The target is a DUF5753 domain-containing protein from Streptomyces, and the sequence used here may be just one domain of it. The site combines its N-terminal helix with the exposed edge of a nearby β-strand. All structures and binding outcomes here are computed, and none comes from an experiment.

Target sequence: MDPLMSFEDVAEYEHVYANALVPGLLQTPDYALALHRVQDVRADADVIADKVDARIKRQAILERSPALHLWVVLDDAVLRRPIGGPDVMSAQIDHLSAMAQRPNVDIQVLKFAAGAHAAGSGGHFLILGRDDEKNPLNSMNVVYLELHKRGLYLDAPTEVQSYKLMFDYLRSQAADTSNSVELLAAARQELIR

The starting design, a 63-residue minibinder: MKKAIKRIFELMMKIFFLGVHILIFDENSVEPYKDDNMSEENKKEYKKLLKELEELYRKFFRR

This is the structural model for those sequences.
């Protein structure tokens, strides 16, 4: 758990490019458990269970009022890696399909066939924003980058704007939201074959 | 927990306002990335805010 919760608590929207892993706000408990078992090689089972529990409890921000608007571009690679095995990953994809039906959640799939994309070699990122034109001191625009054992928070306007432009192009290169639901279903079918 | 989450947000925004535009969180510490010059007066305020931020971070994001 990190200060990301503090920014998500006040954000109006969160935009996510996910290049390798299902975003934490959309993970099932079994997916999160499988992931943490591999990443926390030396941790006891109780420590891993606590981390999973904390991650799942954080997802409550999607149920608040007013709602957080979550927009995710999932790289095809996310769907091709069966973390936890085919059964766990199938349930994870079912959960993505269910979440895509929520009015405050948009999910797009960036297919490999799209070729080169706006994120290039940069990796995953999160943009968190709240825009208050009446009181600019209440506004917030921050980019979060998760690295090995580190989290970076960037607020410089030129850097934030660069990531916003990158995300705009990623959305234009990805399948639209309705086609992406079909792509999720197709990825699920590949797992059970 | 809710008070700490709000205070962390406030502290980070105040540090950003002082001209520190990158904050790096590792397991036990918060370090600014050097990217701006800061007046000596603002450096004193920054150090005070960073100390409180690190204290809260350690309490709630336990290593």
């Amino acid at each position: 758990m990190d200060p990301l919760m503090s920014f998500e608590d006040v954000a109006e929207y969160e935009h996510v490019y996910a290049n390798a892993l299902v975003p934490g706000l959309l993970q099932t408990p079994d997916y999160a458990l499988a992931l943490h078992r591999v990443q926390d090689v030396r941790a006891d089972a109780d420590v891993i269970a606590d981390k999973v529990d904390a991650r799942i409890k954080r997802q409550a921000i999607l149920e608040r009022s007013p709602a957080l608007h979550l927009w995710v571009v999932l790289d095809d690679a996310v769907l091709r890696r069966p973390i936890g095995g085919p059964d766990v990953m199938s349930a994870q994809i079912d959960h993505l399909s269910a979440m895509a039906q929520r009015p405050n959640v948009d999910i797009q799939v960036l297919k490999f066939a799209a070729g080169a994309h706006a994120a290039g070699s940069g990796g995953h990122f999160l943009i968190l924003g709240r825009d208050d034109e009446k009181n600019p001191l209440n506004s917030m625009n921050v980019v979060y980058l998760e690295l090995h054992k580190r989290g970076l928070y960037l607020d410089a306007p030129t850097e934030v704007q660069s990531y916003k432009l990158m995300f705009d192009y990623l959305r234009s290169q990805a399948a639209d939201t309705s086609n992406s639901v079909e792509l999720l279903a197709a990825a699920r079918q590949e797992l059970i074959r | 927990m809710k008070k700490a989450i709000k205070r962390i947000f406030e502290l980070m925004m105040k540090i950003f306002f002082l001209g520190v535009h990158i904050l790096i969180f590792d397991e036990n510490s918060v370090e600014p990335y050097k990217d701006d010059n800061m007046s000596e007066e603002n450096k004193k305020e920054y150090k005070k805010l960073l100390k409180e931020l690190e204290e809260l971070y350690r309490k709630f994001f336990r290593r």

The binder's first helix lies against the target's Pro3, Ser6, Phe7, Val10 and Met140. Its strand, residues 22 to 25, pairs with the target's strand around Tyr153, and its second helix ends near the target's N-terminus. Each mutant is built on and compared with the baseline, the best design so far.

What does Met1Ser/Phe9Tyr do to the starting design? It ranks better and becomes the baseline. Ser1 gives up the binder's contact with the target's Met1. Tyr9, in the first helix, keeps phenylalanine's neighbors on the target: Ser6, Phe7, Val10 and Met140. The ring still covers this largely nonpolar patch, but the contacts do not explain the gain or show which mutation supplies it.

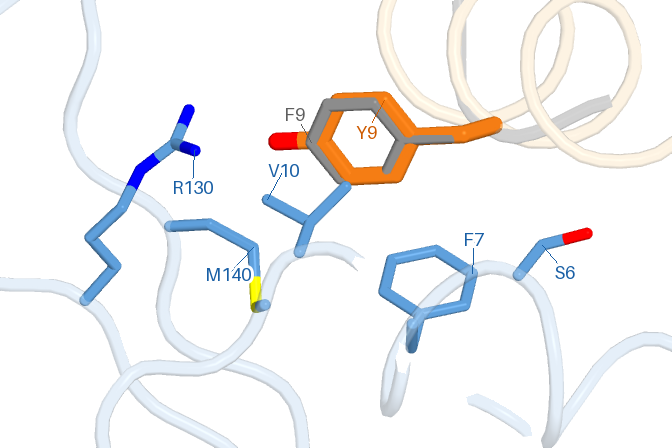
Phe9Tyr beside the target's Ser6, Phe7, Val10, Arg130 and Met140, with the old side chain gray, the new one orange and target residues blue. Throughout, dashed lines are the polar contacts of just the one model drawn; the discussion ignores those that don't recur across predictions.

How does Ile8Asn/Ile22Thr compare? It is predicted to improve binding, and both mutations carry forward. In the first helix, Ile8 touched the target's Pro3, whereas Asn8 hydrogen-bonds to its Ser6. On the strand, Thr22 rests against the target's Leu154 as isoleucine did. An amide suits a serine hydroxyl, though either mutation could account for the gain.

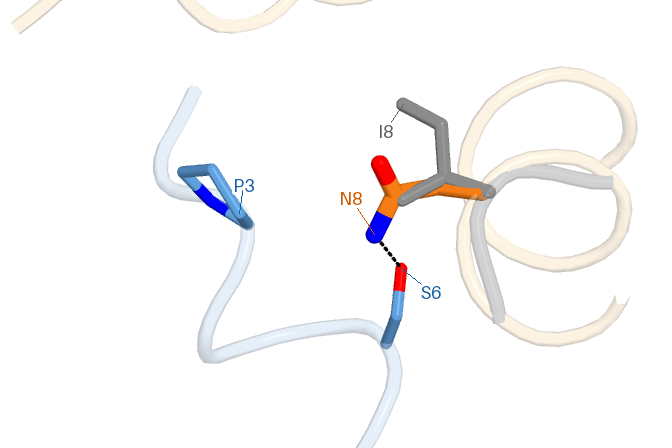
Ile8Asn with the target's Pro3 and Ser6.

What happens with Phe25Glu/Phe60Leu? The mutant ranks far worse. The binder's Phe25 lay against the target's Pro3 and Tyr153. Glu25 keeps the backbone hydrogen bond to Gly151 and gains a hydrogen bond to Tyr153, but leaves Pro3 and brings a negative charge near Asp2. Leu60, in the second helix, makes fuller contact with the target's Met1. Swapping a nonpolar ring for a repelled charge is the likelier problem.

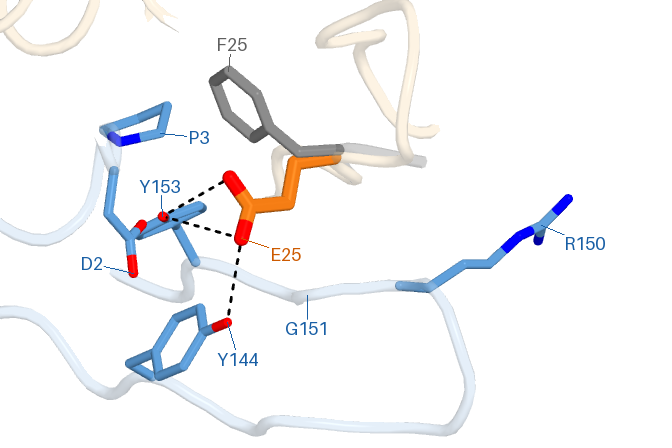
Phe25Glu with the target's Asp2, Pro3, Gly151 and Tyr153.

How does Ile5Arg/Asp26Glu fare? It ranks far worse, with no reliable placement on the target, so new contacts cannot be read. In the baseline, helical Ile5 nestles among the target's Met1, Met5, Ser6 and Asp9, while Asp26, in a loop, only grazes Lys149 and Arg150. A long, charged arginine may fit poorly where isoleucine sat.

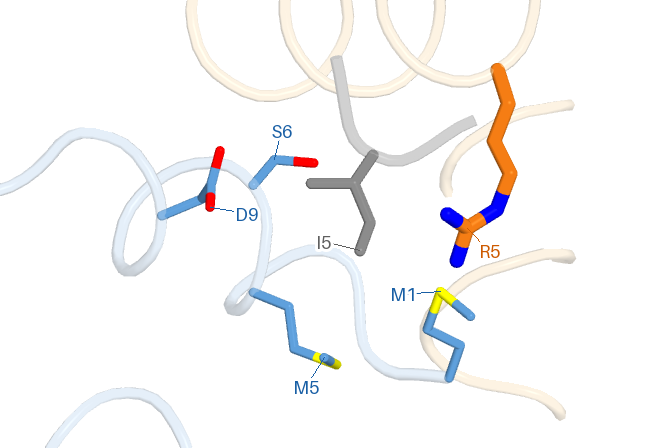
Ile5Arg laid onto the earlier design's pose, with the target's Met1, Met5, Ser6 and Asp9.

What about Met13Ile/Tyr57Asp, one mutation in each helix? Predicted binding is greatly impaired. Met13 lay against the target's Met140, but the shorter, branched Ile13 only brushes Met140 and Phe7. Asp57 loses the contact that tyrosine made with the target's Pro3. Both changes thin the nonpolar packing, and a new salt bridge from the binder's Asp26 to Arg150 apparently cannot compensate.

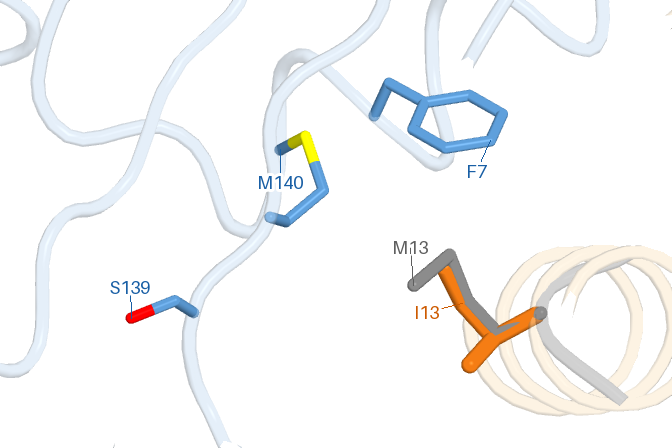
Met13Ile with the target's Phe7, Ser139 and Met140.

Where does Ile5Ala/Phe61Glu rank? It ranks far worse, and the binder shifts on the target. Alanine's methyl group only skims the target's Ser6 and Asp9. In the binder's tail, Phe61 covered the target's Met1, Asp2 and Pro3, whereas Glu61 finds no stable partner. The binder's Tyr9 gains a hydrogen bond to Arg130, but the loss of nonpolar surface probably matters more.

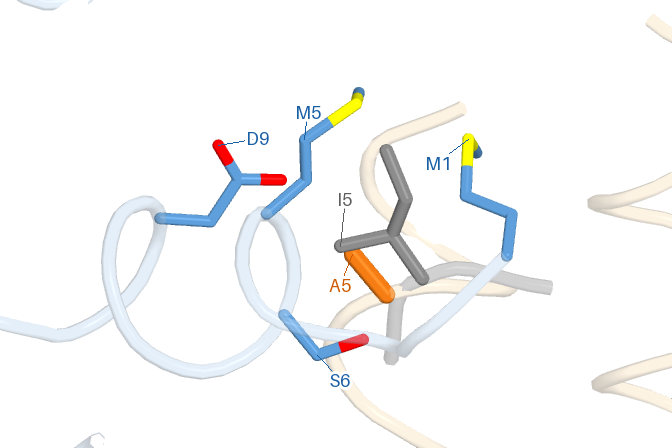
Ile5Ala with the target's Met1, Met5, Ser6 and Asp9.

What is the effect of Tyr9Ile/Phe16Tyr in the first helix? The mutant ranks far worse, and its position on the target is uncertain. Tyr9 had covered the target's Phe7, Val10 and Met140, and Phe16 had met Phe7, Tyr153 and Asp155. Isoleucine may be too small to replace a ring, or the added hydroxyl at 16 may lack room. This pair cannot separate the two possibilities.

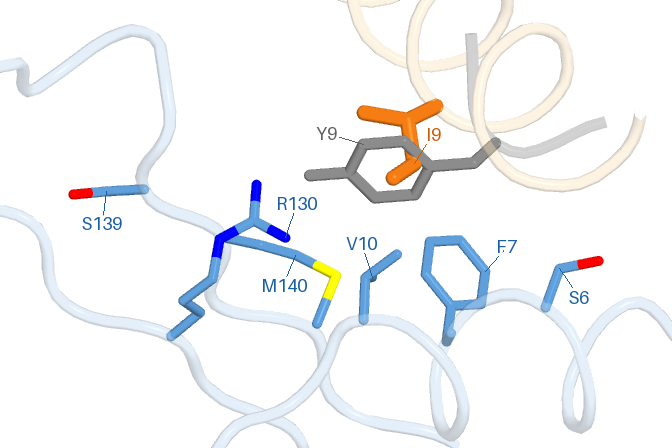
Tyr9Ile with the target's Ser6, Phe7, Val10 and Met140.

How does Ser1Asn/Asn8Leu compare? It ranks about the same, so the baseline stays. Asn1 loses serine's faint touch on the target's Met1. Leu8 trades the hydrogen bond to the target's Ser6 for contact with Pro3. That bond therefore seems dispensable, perhaps because position 8 can reach either a polar or a nonpolar partner.

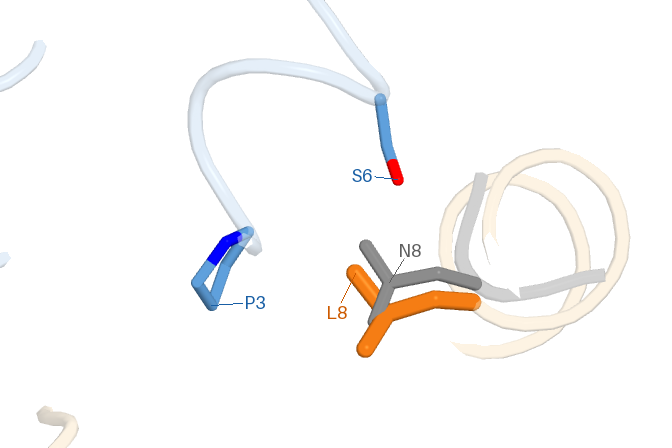
Asn8Leu with the target's Pro3 and Ser6.

What does Leu23Tyr/Arg63Tyr do? It is predicted to impair binding. On the strand, Tyr23 retains the backbone hydrogen bond to the target's Tyr153 and now leans on that residue. At the binder's C-terminus, Tyr63 gives up a salt bridge to Glu146, spreads from Pro3 to Arg150, and hydrogen-bonds to Tyr144 and Tyr153. Meanwhile, the binder's Phe16 loses Tyr153 and its His21 stops resting on Asp155. The new rings may disturb an existing fit.

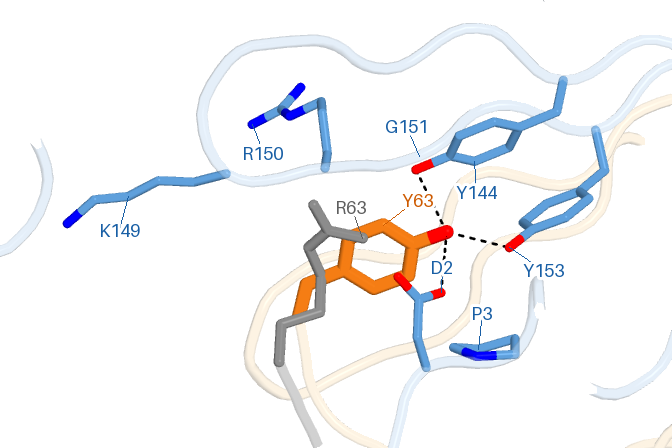
Arg63Tyr with the target's Pro3, Tyr144, Arg150, Gly151 and Tyr153.

And what of Leu23Ile/Asp36Pro? This mutant ranks better and becomes the baseline. Ile23 makes the same backbone bond to the target's Tyr153, and loop position 36 has no lasting target contact before or after. Elsewhere, the binder's Glu31 gains a salt bridge to Arg150. Isoleucine favors strands and proline stiffens loops, so either might help indirectly by steadying the binder.

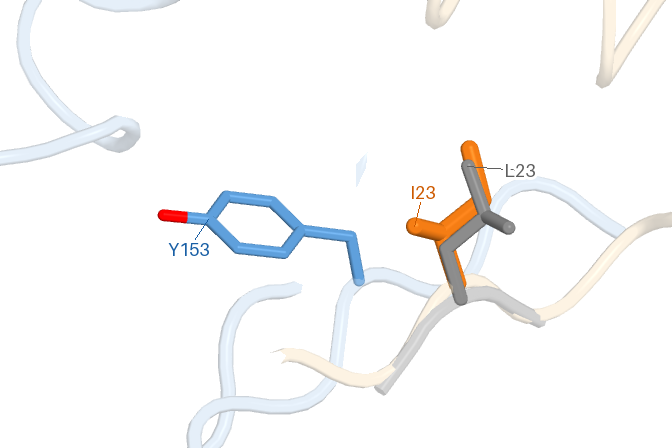
Leu23Ile with the target's Tyr153.

How does Phe25Ser/Arg63Gln fare? It ranks far worse. Ser25 still touches the target's Pro3 and adds a hydrogen bond to the Gly151 backbone, but no longer lies against Tyr153. Gln63 loses arginine's salt bridge to Glu146 and contact with Arg150, and the bridge from the binder's Glu31 also disappears. Losing the ring, the charge or both could explain the drop.

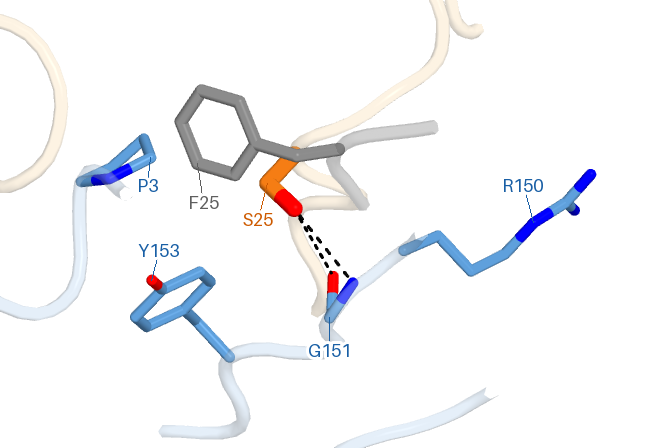
Phe25Ser with the target's Pro3, Arg150, Gly151 and Tyr153.

What happens with His21Arg/Phe25Met? Predicted binding falls sharply. In the loop before the strand, Arg21 keeps the backbone bond to the target's Asp155 and replaces histidine's side-chain hydrogen bond with a salt bridge. Met25 keeps phenylalanine's contacts with Pro3, Gly151 and Tyr153, while the binder's Asp26 takes over from Glu31 at Arg150. These contacts offer no clear explanation.

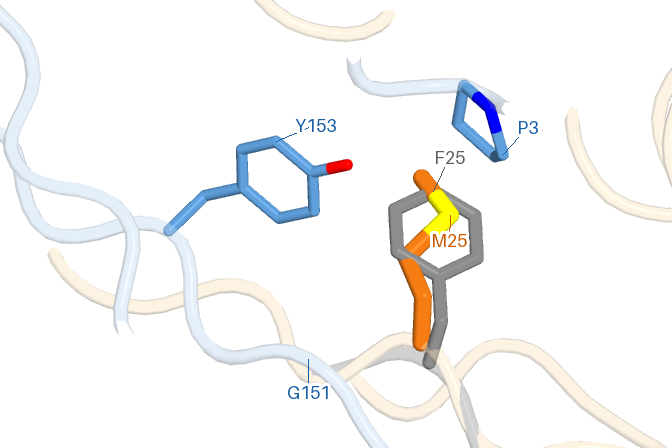
Phe25Met with the target's Pro3, Gly151 and Tyr153.

What if the pair is Phe25Met/Asp26Glu? It also ranks far worse. Met25 again keeps its neighbors, and the longer Glu26 forms a salt bridge with the target's Arg150. The binder's Glu31 loses that partner, and its Glu27 leaves Lys149. Suspicion falls on the shared mutation, since a flexible methionine may fit Pro3 and Tyr153 less well than a flat ring.

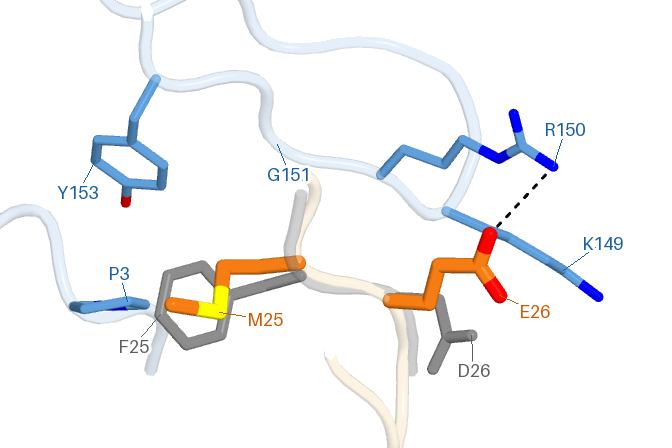
Phe25Met/Asp26Glu with the target's Pro3, Lys149, Arg150, Gly151 and Tyr153.

Where does Ile5Leu/Phe25Met land? It ranks far worse than the baseline. Leu5 keeps the target's Met1, Met5 and Ser6 but loses Asp9, and Met25 has the same partners as before. With Phe25Met present, this mutant says little about leucine itself.

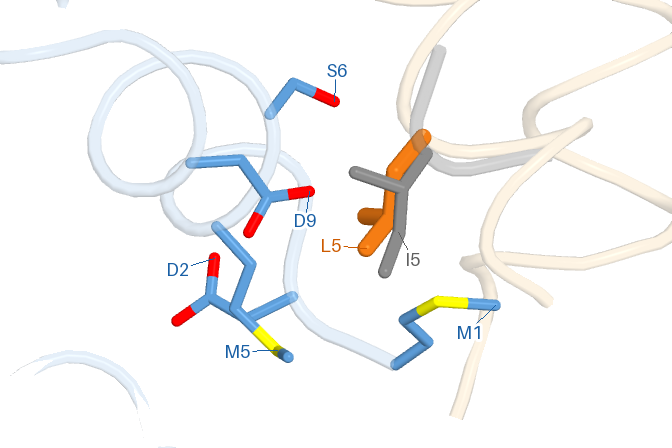
Ile5Leu with the target's Met1, Met5, Ser6 and Asp9.

What is the effect of Asp26Glu/Arg63Gln? Predicted binding is essentially unchanged, and neither mutation is kept. Glu26 gains a salt bridge to the target's Arg150, while Gln63 leaves Glu146 and Arg150 and only brushes Met1. The effects could cancel, but more simply both positions may be tolerant. That points to the changes at binder positions 5 and 25 as the cause of the earlier drops involving these mutations.

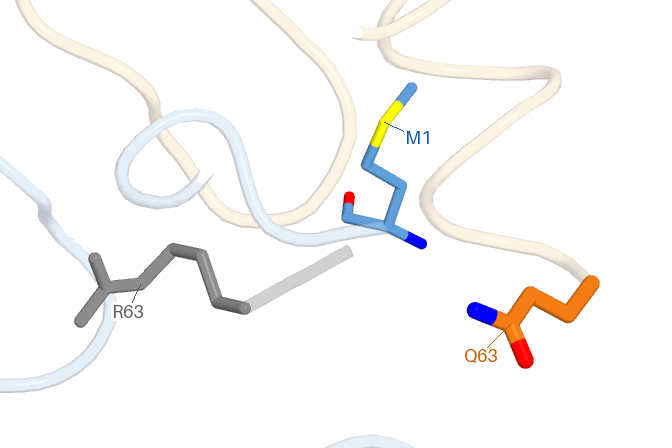
Arg63Gln with the target's Met1, the old binder laid onto the new pose.

How does Ile15Met/Phe25Met compare? It is predicted to impair binding severely. Position 15, in the first helix, has no stable target contact with either side chain. Met25 keeps its partners, but the binder's Ile5, His21 and Glu27 lose packing against the target's Asp9, Asp155 and Lys149, respectively. Although never tried alone, Phe25Met accompanies a large drop in every pairing, suggesting that shape matters here as well as hydrophobicity.

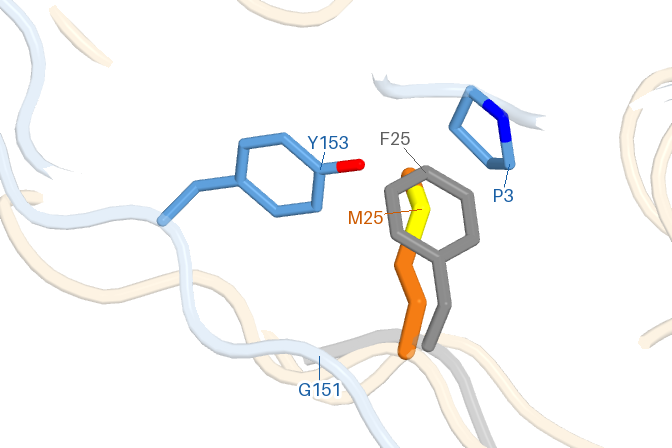
Phe25Met with the target's Pro3, Gly151 and Tyr153.

What does Ile5Met/Asn8Glu do? The mutant ranks far worse. The binder's Met5 loses isoleucine's contact with the target's Met1. Glu8 keeps a hydrogen bond to Ser6 and touches Pro3, while the binder's Tyr57 loses Pro3, Phe61 loses Asp2, and Glu31 loses Arg150. Either mutation may unsettle the packing around the target's N-terminus.

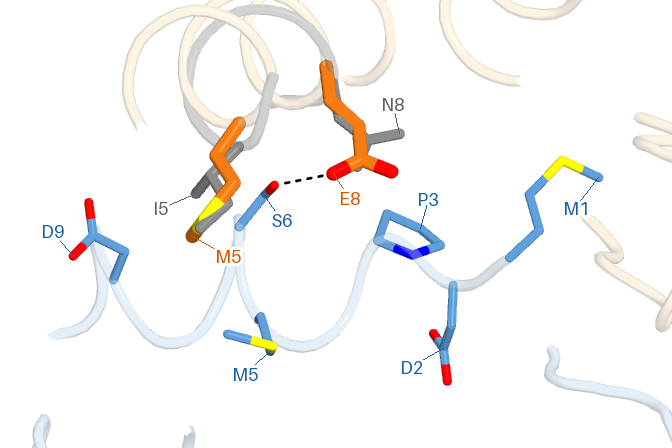
Ile5Met/Asn8Glu with the target's Met1, Asp2, Pro3, Met5, Ser6 and Asp9.

The best design overall carries Met1Ser/Ile8Asn/Phe9Tyr/Ile22Thr/Leu23Ile/Asp36Pro. It ranks far better than the start, and its interface is predicted with confidence.

Final sequence: SKKAIKRNYELMMKIFFLGVHTIIFDENSVEPYKDPNMSEENKKEYKKLLKELEELYRKFFRR

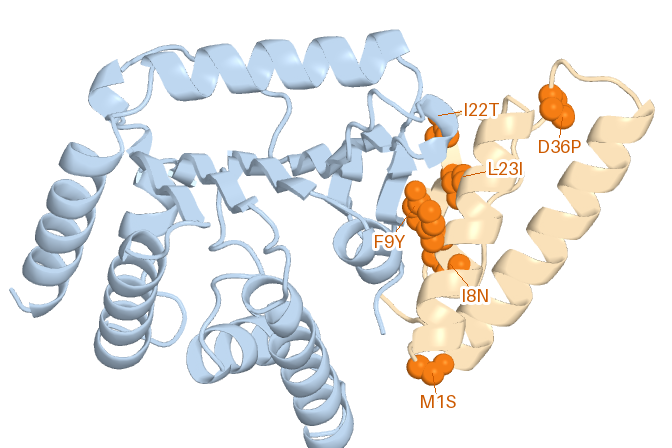
The final complex, with the target pale blue, the binder pale orange and side chains that differ from the start as orange spheres.

For this target, the predictions favor a nonpolar helix face beside a paired strand. The clearest preference is for phenylalanine at binder position 25, against the target's Pro3 and Tyr153. Compact, branched isoleucine is favored at 5, against the target's N-terminal helix. Every mutant altering either position ranks far worse, though each has another mutation too.

With less direct evidence, they favor rings at binder positions 9 and 16 and methionines at 12 and 13, covering the target's Phe7, Val10, Met140 and Tyr153. Aromatic Tyr57 and Phe61 cover the target's N-terminal end, and binder residues 21, 23 and 25 make backbone hydrogen bonds to Asp155, Tyr153 and Gly151. Positions 1, 8, 26 and 63 appear more flexible in what they accept.

The predictions argue against shrinking or charging the nonpolar anchors, substituting methionine for the ring at 25, and adding tyrosines at 23 and 63 together. A new hydrogen bond or salt bridge does not appear to make up for lost nonpolar fit.